A minibinder against an actinomycete reactive intermediate/imine deaminase

A proline in a loop near the target's N-terminus offered a rigid, nonpolar ring for a binder to rest against. The target was a reactive intermediate/imine deaminase from Actinomycetota, possibly one domain of it, and the binder had 76 residues.

Target: MAEFITEGPGVPPAAGPYSAGVVSGDLCFLSGQIALDPDGAGLVGATTAEQIRQALRNLFAVAAAGGFAANEVVLINVLLTDVGDFPVVNDAYAAELPDGHRPARMTFQAAALPLGAKVEVQGFARHA

Starting design: VFLVVTAKTPEQIRRGDELFEEMAEKAERRRNSRRSRSRLRSGTEVEQVYYSDPDEYEYLVRIRRPSGEVVYNFMR

Computed backbone of the complex, before any changes:
Amino acid sequence: MAEFITEGPGVPPAAGPYSAGVVSGDLCFLSGQIALDPDGAGLVGATTAEQIRQALRNLFAVAAAGGFAANEVVLINVLLTDVGDFPVVNDAYAAELPDGHRPARMTFQAAALPLGAKVEVQGFARHA
Amino acid sequence: VFLVVTAKTPEQIRRGDELFEEMAEKAERRRNSRRSRSRLRSGTEVEQVYYSDPDEYEYLVRIRRPSGEVVYNFMR
Repeated sequence: MAEFITEGPGVPPAAGPYSAGVVSGDLCFLSGQIALDPDGAGLVGATTAEQIRQALRNLFAVAAAGGFAANEVVLINVLLTDVGDFPVVNDAYAAELPDGHRPARMTFQAAALPLGAKVEVQGFARHA
Repeated sequence: VFLVVTAKTPEQIRRGDELFEEMAEKAERRRNSRRSRSRLRSGTEVEQVYYSDPDEYEYLVRIRRPSGEVVYNFMR
């Protein structure tokens, strides 16, 4: 039976008709996160580096609310509105991961992201 | 700094809990900190302490599994 994760500390309010995460057995499906302020004040960060930091924090908060540790997030997809930001995104991304933890990843350029966000991250977790 | 600690033995859990509570008390001295505790259908218990302002971010997680294993995330 699936468990729908819709709230928790550090989890932004829902922006539409979806759960922030879905837990099914040992698996957790993590919806895309942009750099929303978890307290509802809109986007956090003026730069892509600042935005991916917040977006990843949001993603890990959802995983935690579903009972998944950060090192159990094994896939993170990164969507950018400007793929030229790839190098600065990589530095910020690495800083927000647990030491030694390297999820599978896909990175690509989107035509646009919600609320004019510069980056969106989506993930998948499983219990080790 | 992002630290994930898995504790399986009673001694590891005692040490992890002591560290978690020490850091949680420090974070909770801030006016805007939040602490939450929940139990999932699996029996997994999740405790979170969250604090964020423009200059500082603290996110502490304790995940206690039915197996007795405890996992801690310390992010700041």

That proline, target P9, lay against binder S36, Q48 and Y50. All structures and outcomes came from computation, and none was measured by experiment.

Candidate 1. Binding was evaluated for F2N with S38T, which together were predicted to help. In a binder loop, F2 had rested on target F60, A70, L97 and P98. N2 kept the last two and hydrogen-bonded to the target's E96 backbone. Strand position 38 made no steady contact either way, so the new bond was a plausible but unisolated cause. Both changes entered the running best.

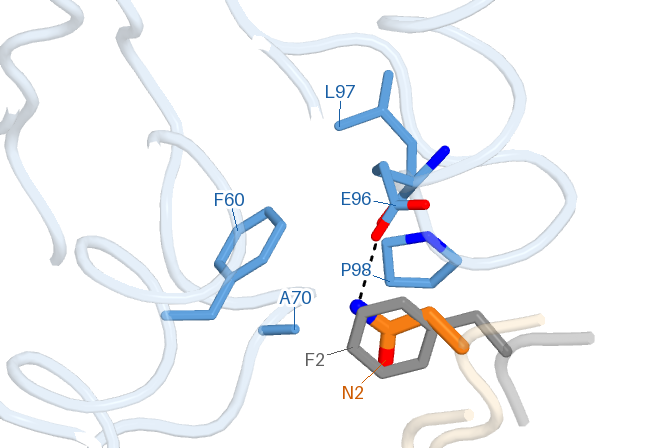
F2N near target F60, A70 and E96–P98, with the old side chain gray, the new one orange and target residues blue. Dashes in these pictures mark polar contacts in a single prediction; the text follows the consensus of the predictions, so the two can differ.

Candidate 2. The N2V variant was predicted to bind far worse, with no reliable placement on the target. Valine lacks the amide that had bonded to the target's E96 backbone, suggesting that nonpolar contact could not replace that bond. The binder kept N2.

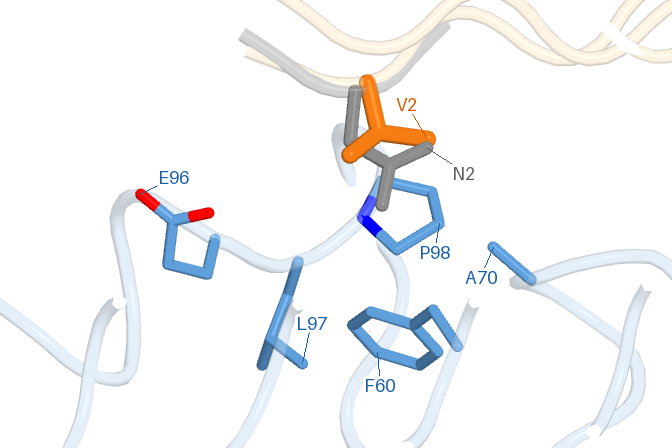
N2V beside target E96, L97 and P98.

Candidate 3. R34Y greatly weakened predicted binding and left the pose uncertain. Binder R34, in the second strand, had formed a salt bridge with target D39. Neutral tyrosine cannot supply that charge, which probably explained the loss. R34 stayed.

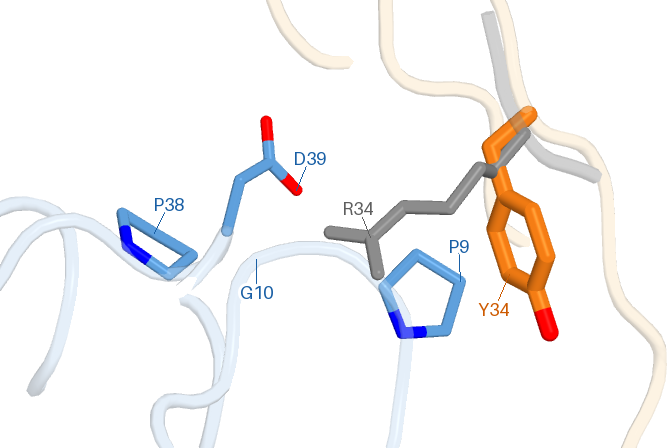
R34Y near target P38 and D39, overlaid on the earlier pose.

Candidate 4. When R41F and N73K were introduced into the running best, predicted binding was greatly weakened, and no dependable complex emerged. Binder loop residue R41 had bonded to the target's A2 backbone and, through its own backbone, to target E3. Fifth-strand N73 had bonded to the target's A70 backbone. Either replacement could have disturbed these links, and neither was kept.

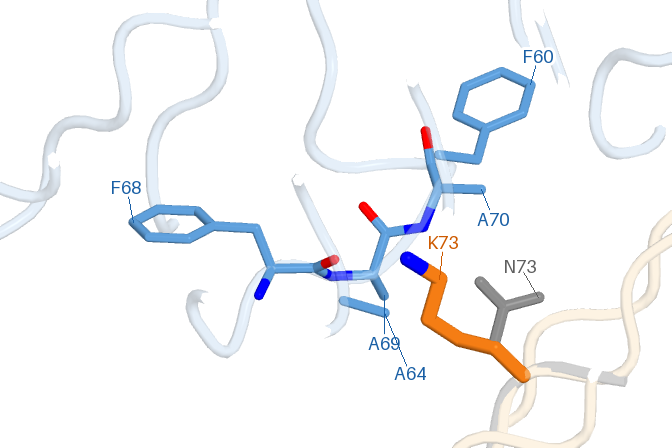
N73K near target F68, A69 and A70, overlaid on the earlier pose.

Candidate 5. Binding was evaluated for N2Q with R65E, which hurt severely in the prediction and gave no trustworthy pose. Glutamine lengthened the amide's reach at binder position 2. Fourth-strand R65 had bonded to the target's G67 backbone and paired with target E72, which glutamate would be expected to repel. The two effects could not be separated, and both changes were dropped.

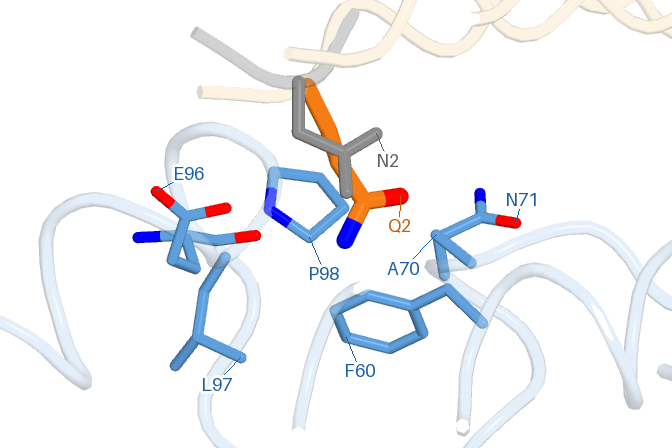
N2Q near target E96, L97 and P98, overlaid on the earlier pose.

Candidate 6. The variant carrying Y57H and Y59L was predicted to bind far worse and could not be placed with confidence. On the binder's fourth strand, Y57 had leaned on target R57, while Y59 touched target P9 and A61 and bonded to the P9 backbone. Smaller side chains may have left gaps, and leucine cannot make that bond. Both tyrosines stayed.

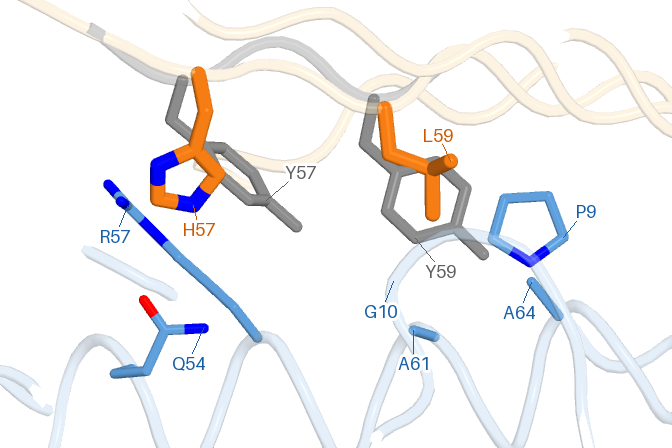
Y57H and Y59L near target P9, R57 and A61, overlaid on the earlier pose.

Candidate 7. L40N with Q48M greatly strengthened predicted binding. Second-strand L40 had lain against target E3 and G66, whereas N40 hydrogen-bonded to target E3 and the A65 backbone. Third-strand M48 met target P9 as glutamine had, but with a less polar side chain. The pose also shifted, and binder N2 gained bonds to target L97 and D99, so neither change could take sole credit. Both were carried forward.

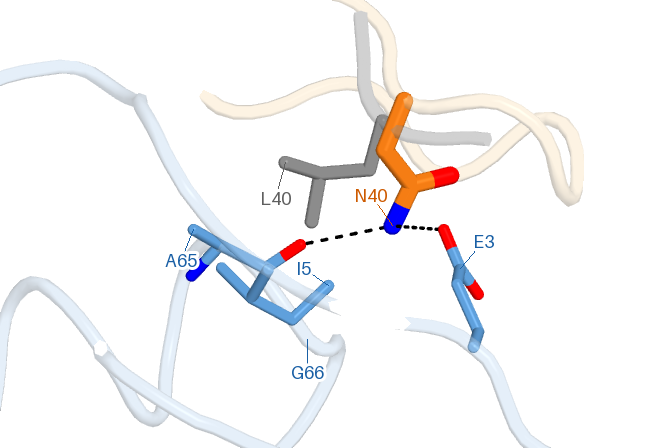
L40N near target E3, A65 and G66, with the old binder overlaid on the new pose.

Candidate 8. When R37M and Y57F were introduced, predicted binding was weakened. Binder position 37, in the second strand, only grazed target P9 in either form. F57 touched target R53 and R57 but lost the tyrosine's hydrogen bond to R53, a possible cause of the decline. The running best stood.

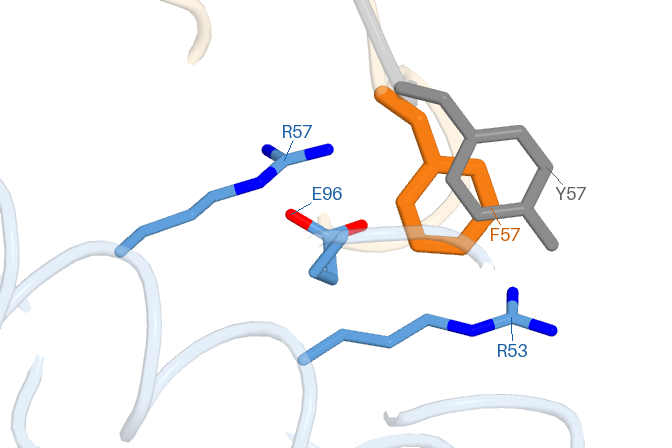
Y57F beside target R53 and R57.

Candidate 9. Binding was evaluated for N2Y, which was predicted to hurt badly. The ring touched target A70 and E96–P98, and the binder's backbone bonds to target D99 survived. However, the asparagine's bonds to the target's E96 and L97 backbone disappeared. As with valine, nonpolar contact seemed a poor substitute for the amide. N2 was retained.

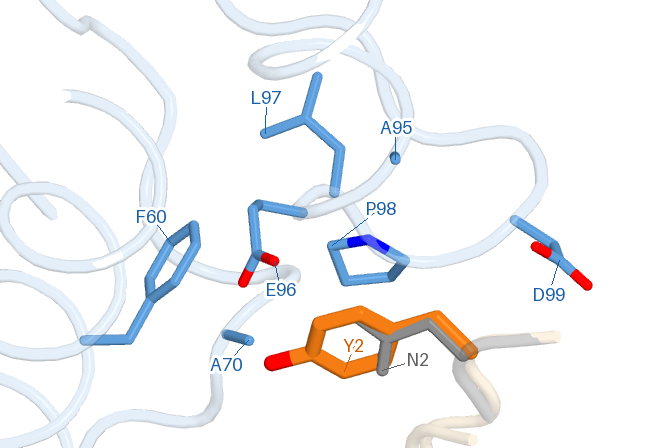
N2Y among target A70 and E96–D99.

Candidate 10. The variant carrying Y50E and N73Q was predicted to bind better. Third-strand Y50 had touched target G10 and P38 and bonded to target D39, but glutamate made no lasting contact. The longer Q73 bonded to the target's A70 backbone, which N73 by then barely reached. Elsewhere, binder N2 gained a bond to the target's A95 backbone, and binder D55 no longer lay near the like-charged target E50. These shifts may have outweighed the lost tyrosine contacts. Both changes were kept.

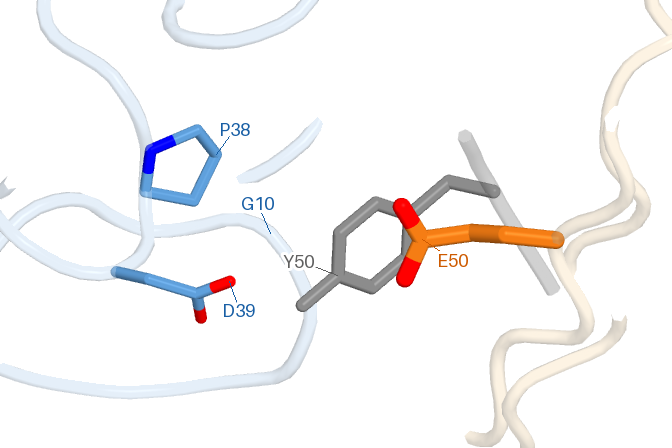
Y50E near target G10, P38 and D39.

Candidate 11. T44D with V46N greatly weakened predicted binding, leaving no credible pose. On the binder's third strand, T44 had skimmed target A64–G67, and V46 had sat against target P9, A64 and A65. This patch of small, largely nonpolar residues probably offered little to repay stripping water from a carboxylate and an amide. Both changes were discarded.

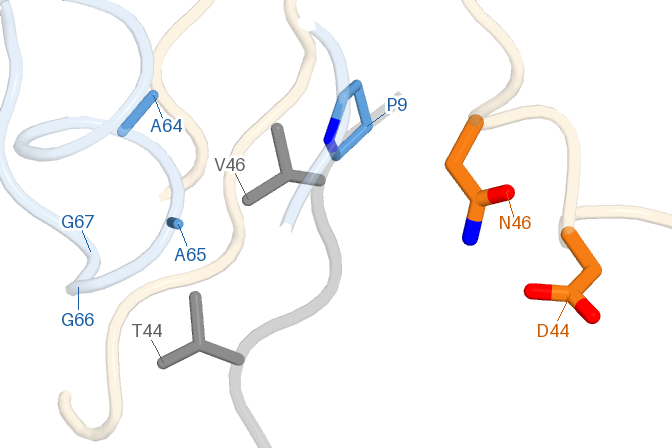
T44D and V46N near target P9 and A64–G67, overlaid on the earlier pose.

Candidate 12. When M48Y and Q73N were introduced, predicted binding was greatly weakened. Binder Y48 kept methionine's contact with target P9 but lost G10, perhaps because a rigid ring fitted less well. The shorter N73 gave up the bond to target A70, and binder N2 lost its bonds to target A95 and L97. Either change could have been responsible, and neither was kept.

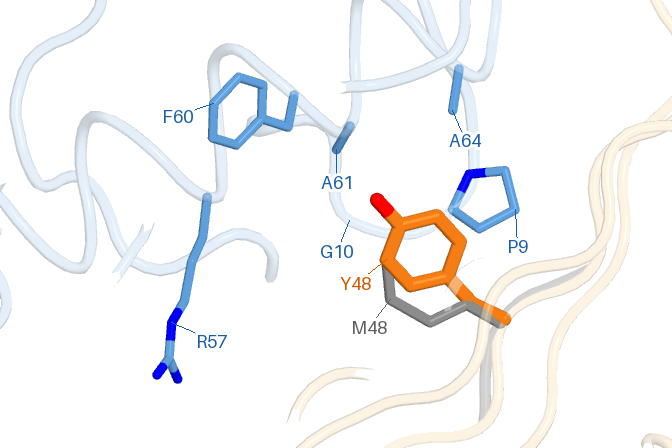
M48Y beside target P9 and G10.

Candidate 13. Binding was evaluated for R65F, which was predicted to hurt severely and yielded no convincing complex. Phenylalanine can neither bond to the target's G67 backbone nor pair with target E72. This single change, consistent with the earlier glutamate variant, suggested that the position needed a positive hydrogen-bond donor. R65 stayed.

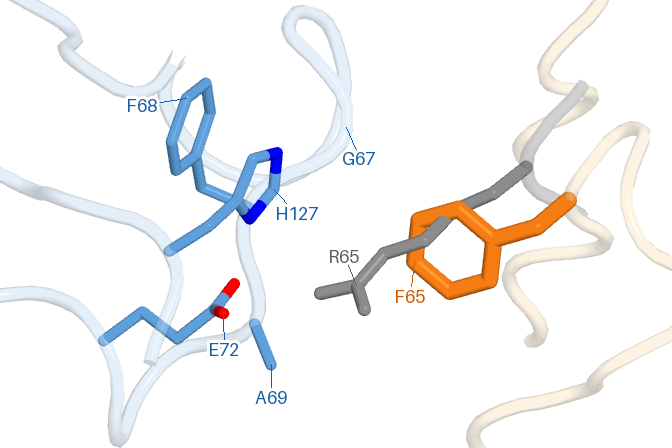
R65F near target G67 and E72.

Candidate 14. The Y59R variant was predicted to bind better. By then, binder Y59 only rested against target R57. Arginine preserved that contact and added a bond to the same residue's backbone, while binder M75 gained contact with target P98. Reaching the backbone apparently outweighed bringing two positive side chains together. The change joined the running best.

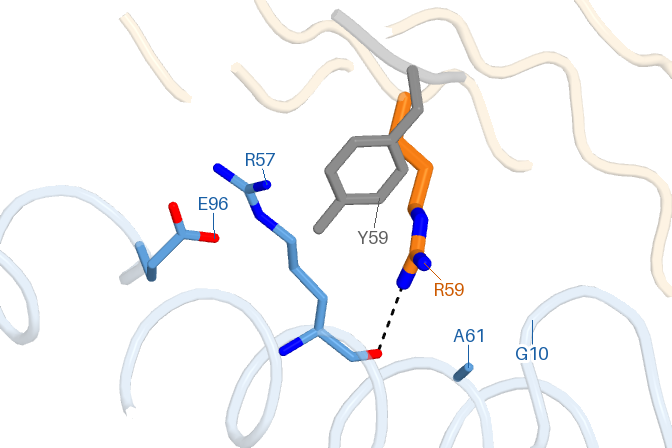
Y59R near target R57 and A61.

Candidate 15. V4I, S42Y and T44V together strengthened predicted binding. First-strand I4 added target A70 to valine's contacts with N71 and P98. In a binder loop, Y42 traded serine's bond to target E3 for contact with E3 and I5 and a bond to the target's F4 backbone. V44 settled onto target G66 and G67, which threonine had only brushed. Fuller nonpolar contact probably offset binder N40's loss of target E3, although no change was tested alone. All three were kept.

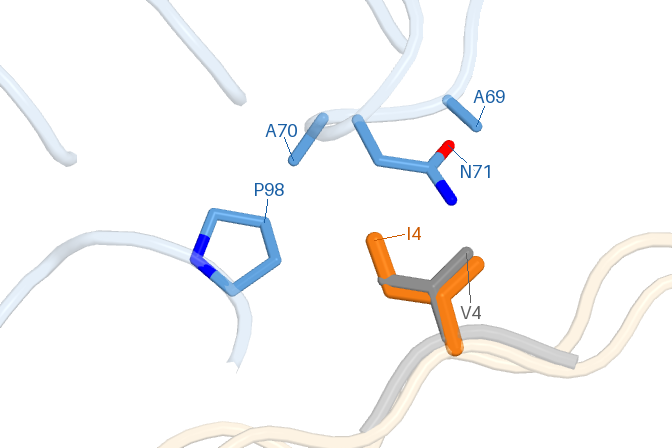
V4I beside target A70, N71 and P98.

Candidate 16. When I4F, R59E and I63T were introduced, predicted binding was greatly weakened. Binder F4 lost target N71, and the smaller T63, on the fourth strand, kept target G67 but lost A64. Binder E59 exchanged the backbone bond for a salt bridge with target R57, and binder N2 lost contact with target P98 and a bond to D99. Pairing opposite charges evidently did not make up for the combined losses. The changes were dropped.

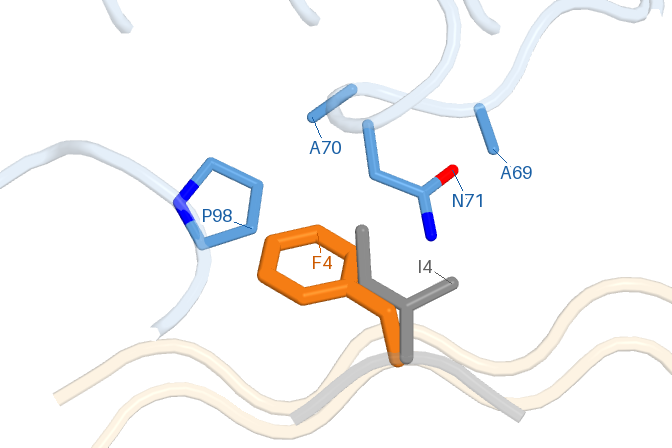
I4F beside target A70, N71 and P98.

Candidate 15 was the overall best, with a confidently modelled interface and far better predicted binding than the start. It carried F2N, V4I, S38T, L40N, S42Y, T44V, Q48M, Y50E, Y59R and N73Q.

Final design: VNLIVTAKTPEQIRRGDELFEEMAEKAERRRNSRRSRTRNRYGVEVEMVEYSDPDEYERLVRIRRPSGEVVYQFMR

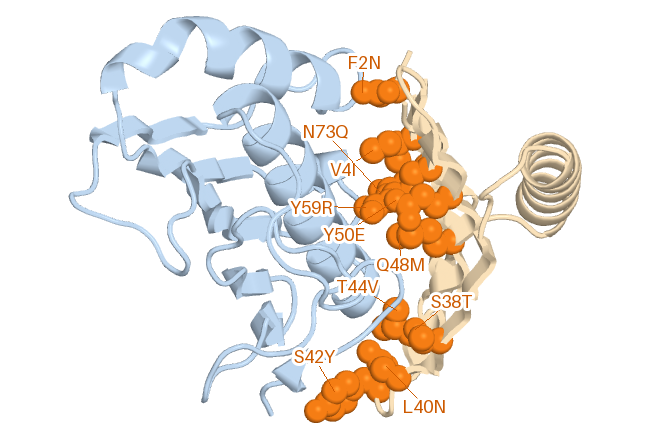
The final complex, with the target pale blue, the binder pale orange and side chains that differ from the start as orange spheres.

The predictions favored a binder that hydrogen-bonded to the target's exposed backbone and paired with its acidic residues. Single changes supported asparagine at binder position 2, against target A95–D99, and arginines at 34, 59 and 65, facing target D39, R57, and G67 with E72, respectively.

Grouped changes pointed less firmly to amides at binder positions 40 and 73 for the target's A65 and A70 backbone, and to tyrosines at 42 and 57 for target E3–I5 and R57. They also favored aliphatic side chains: binder I4 against target P98, and V44, V46, M48 and I63 across target P9, G10 and A64–G67. The predictions argued against replacing the short amide at binder position 2, removing the positive charge at 34 or 65, and, more tentatively, placing polar groups at 44, 46 or 63 or aromatic rings at 4 or 48.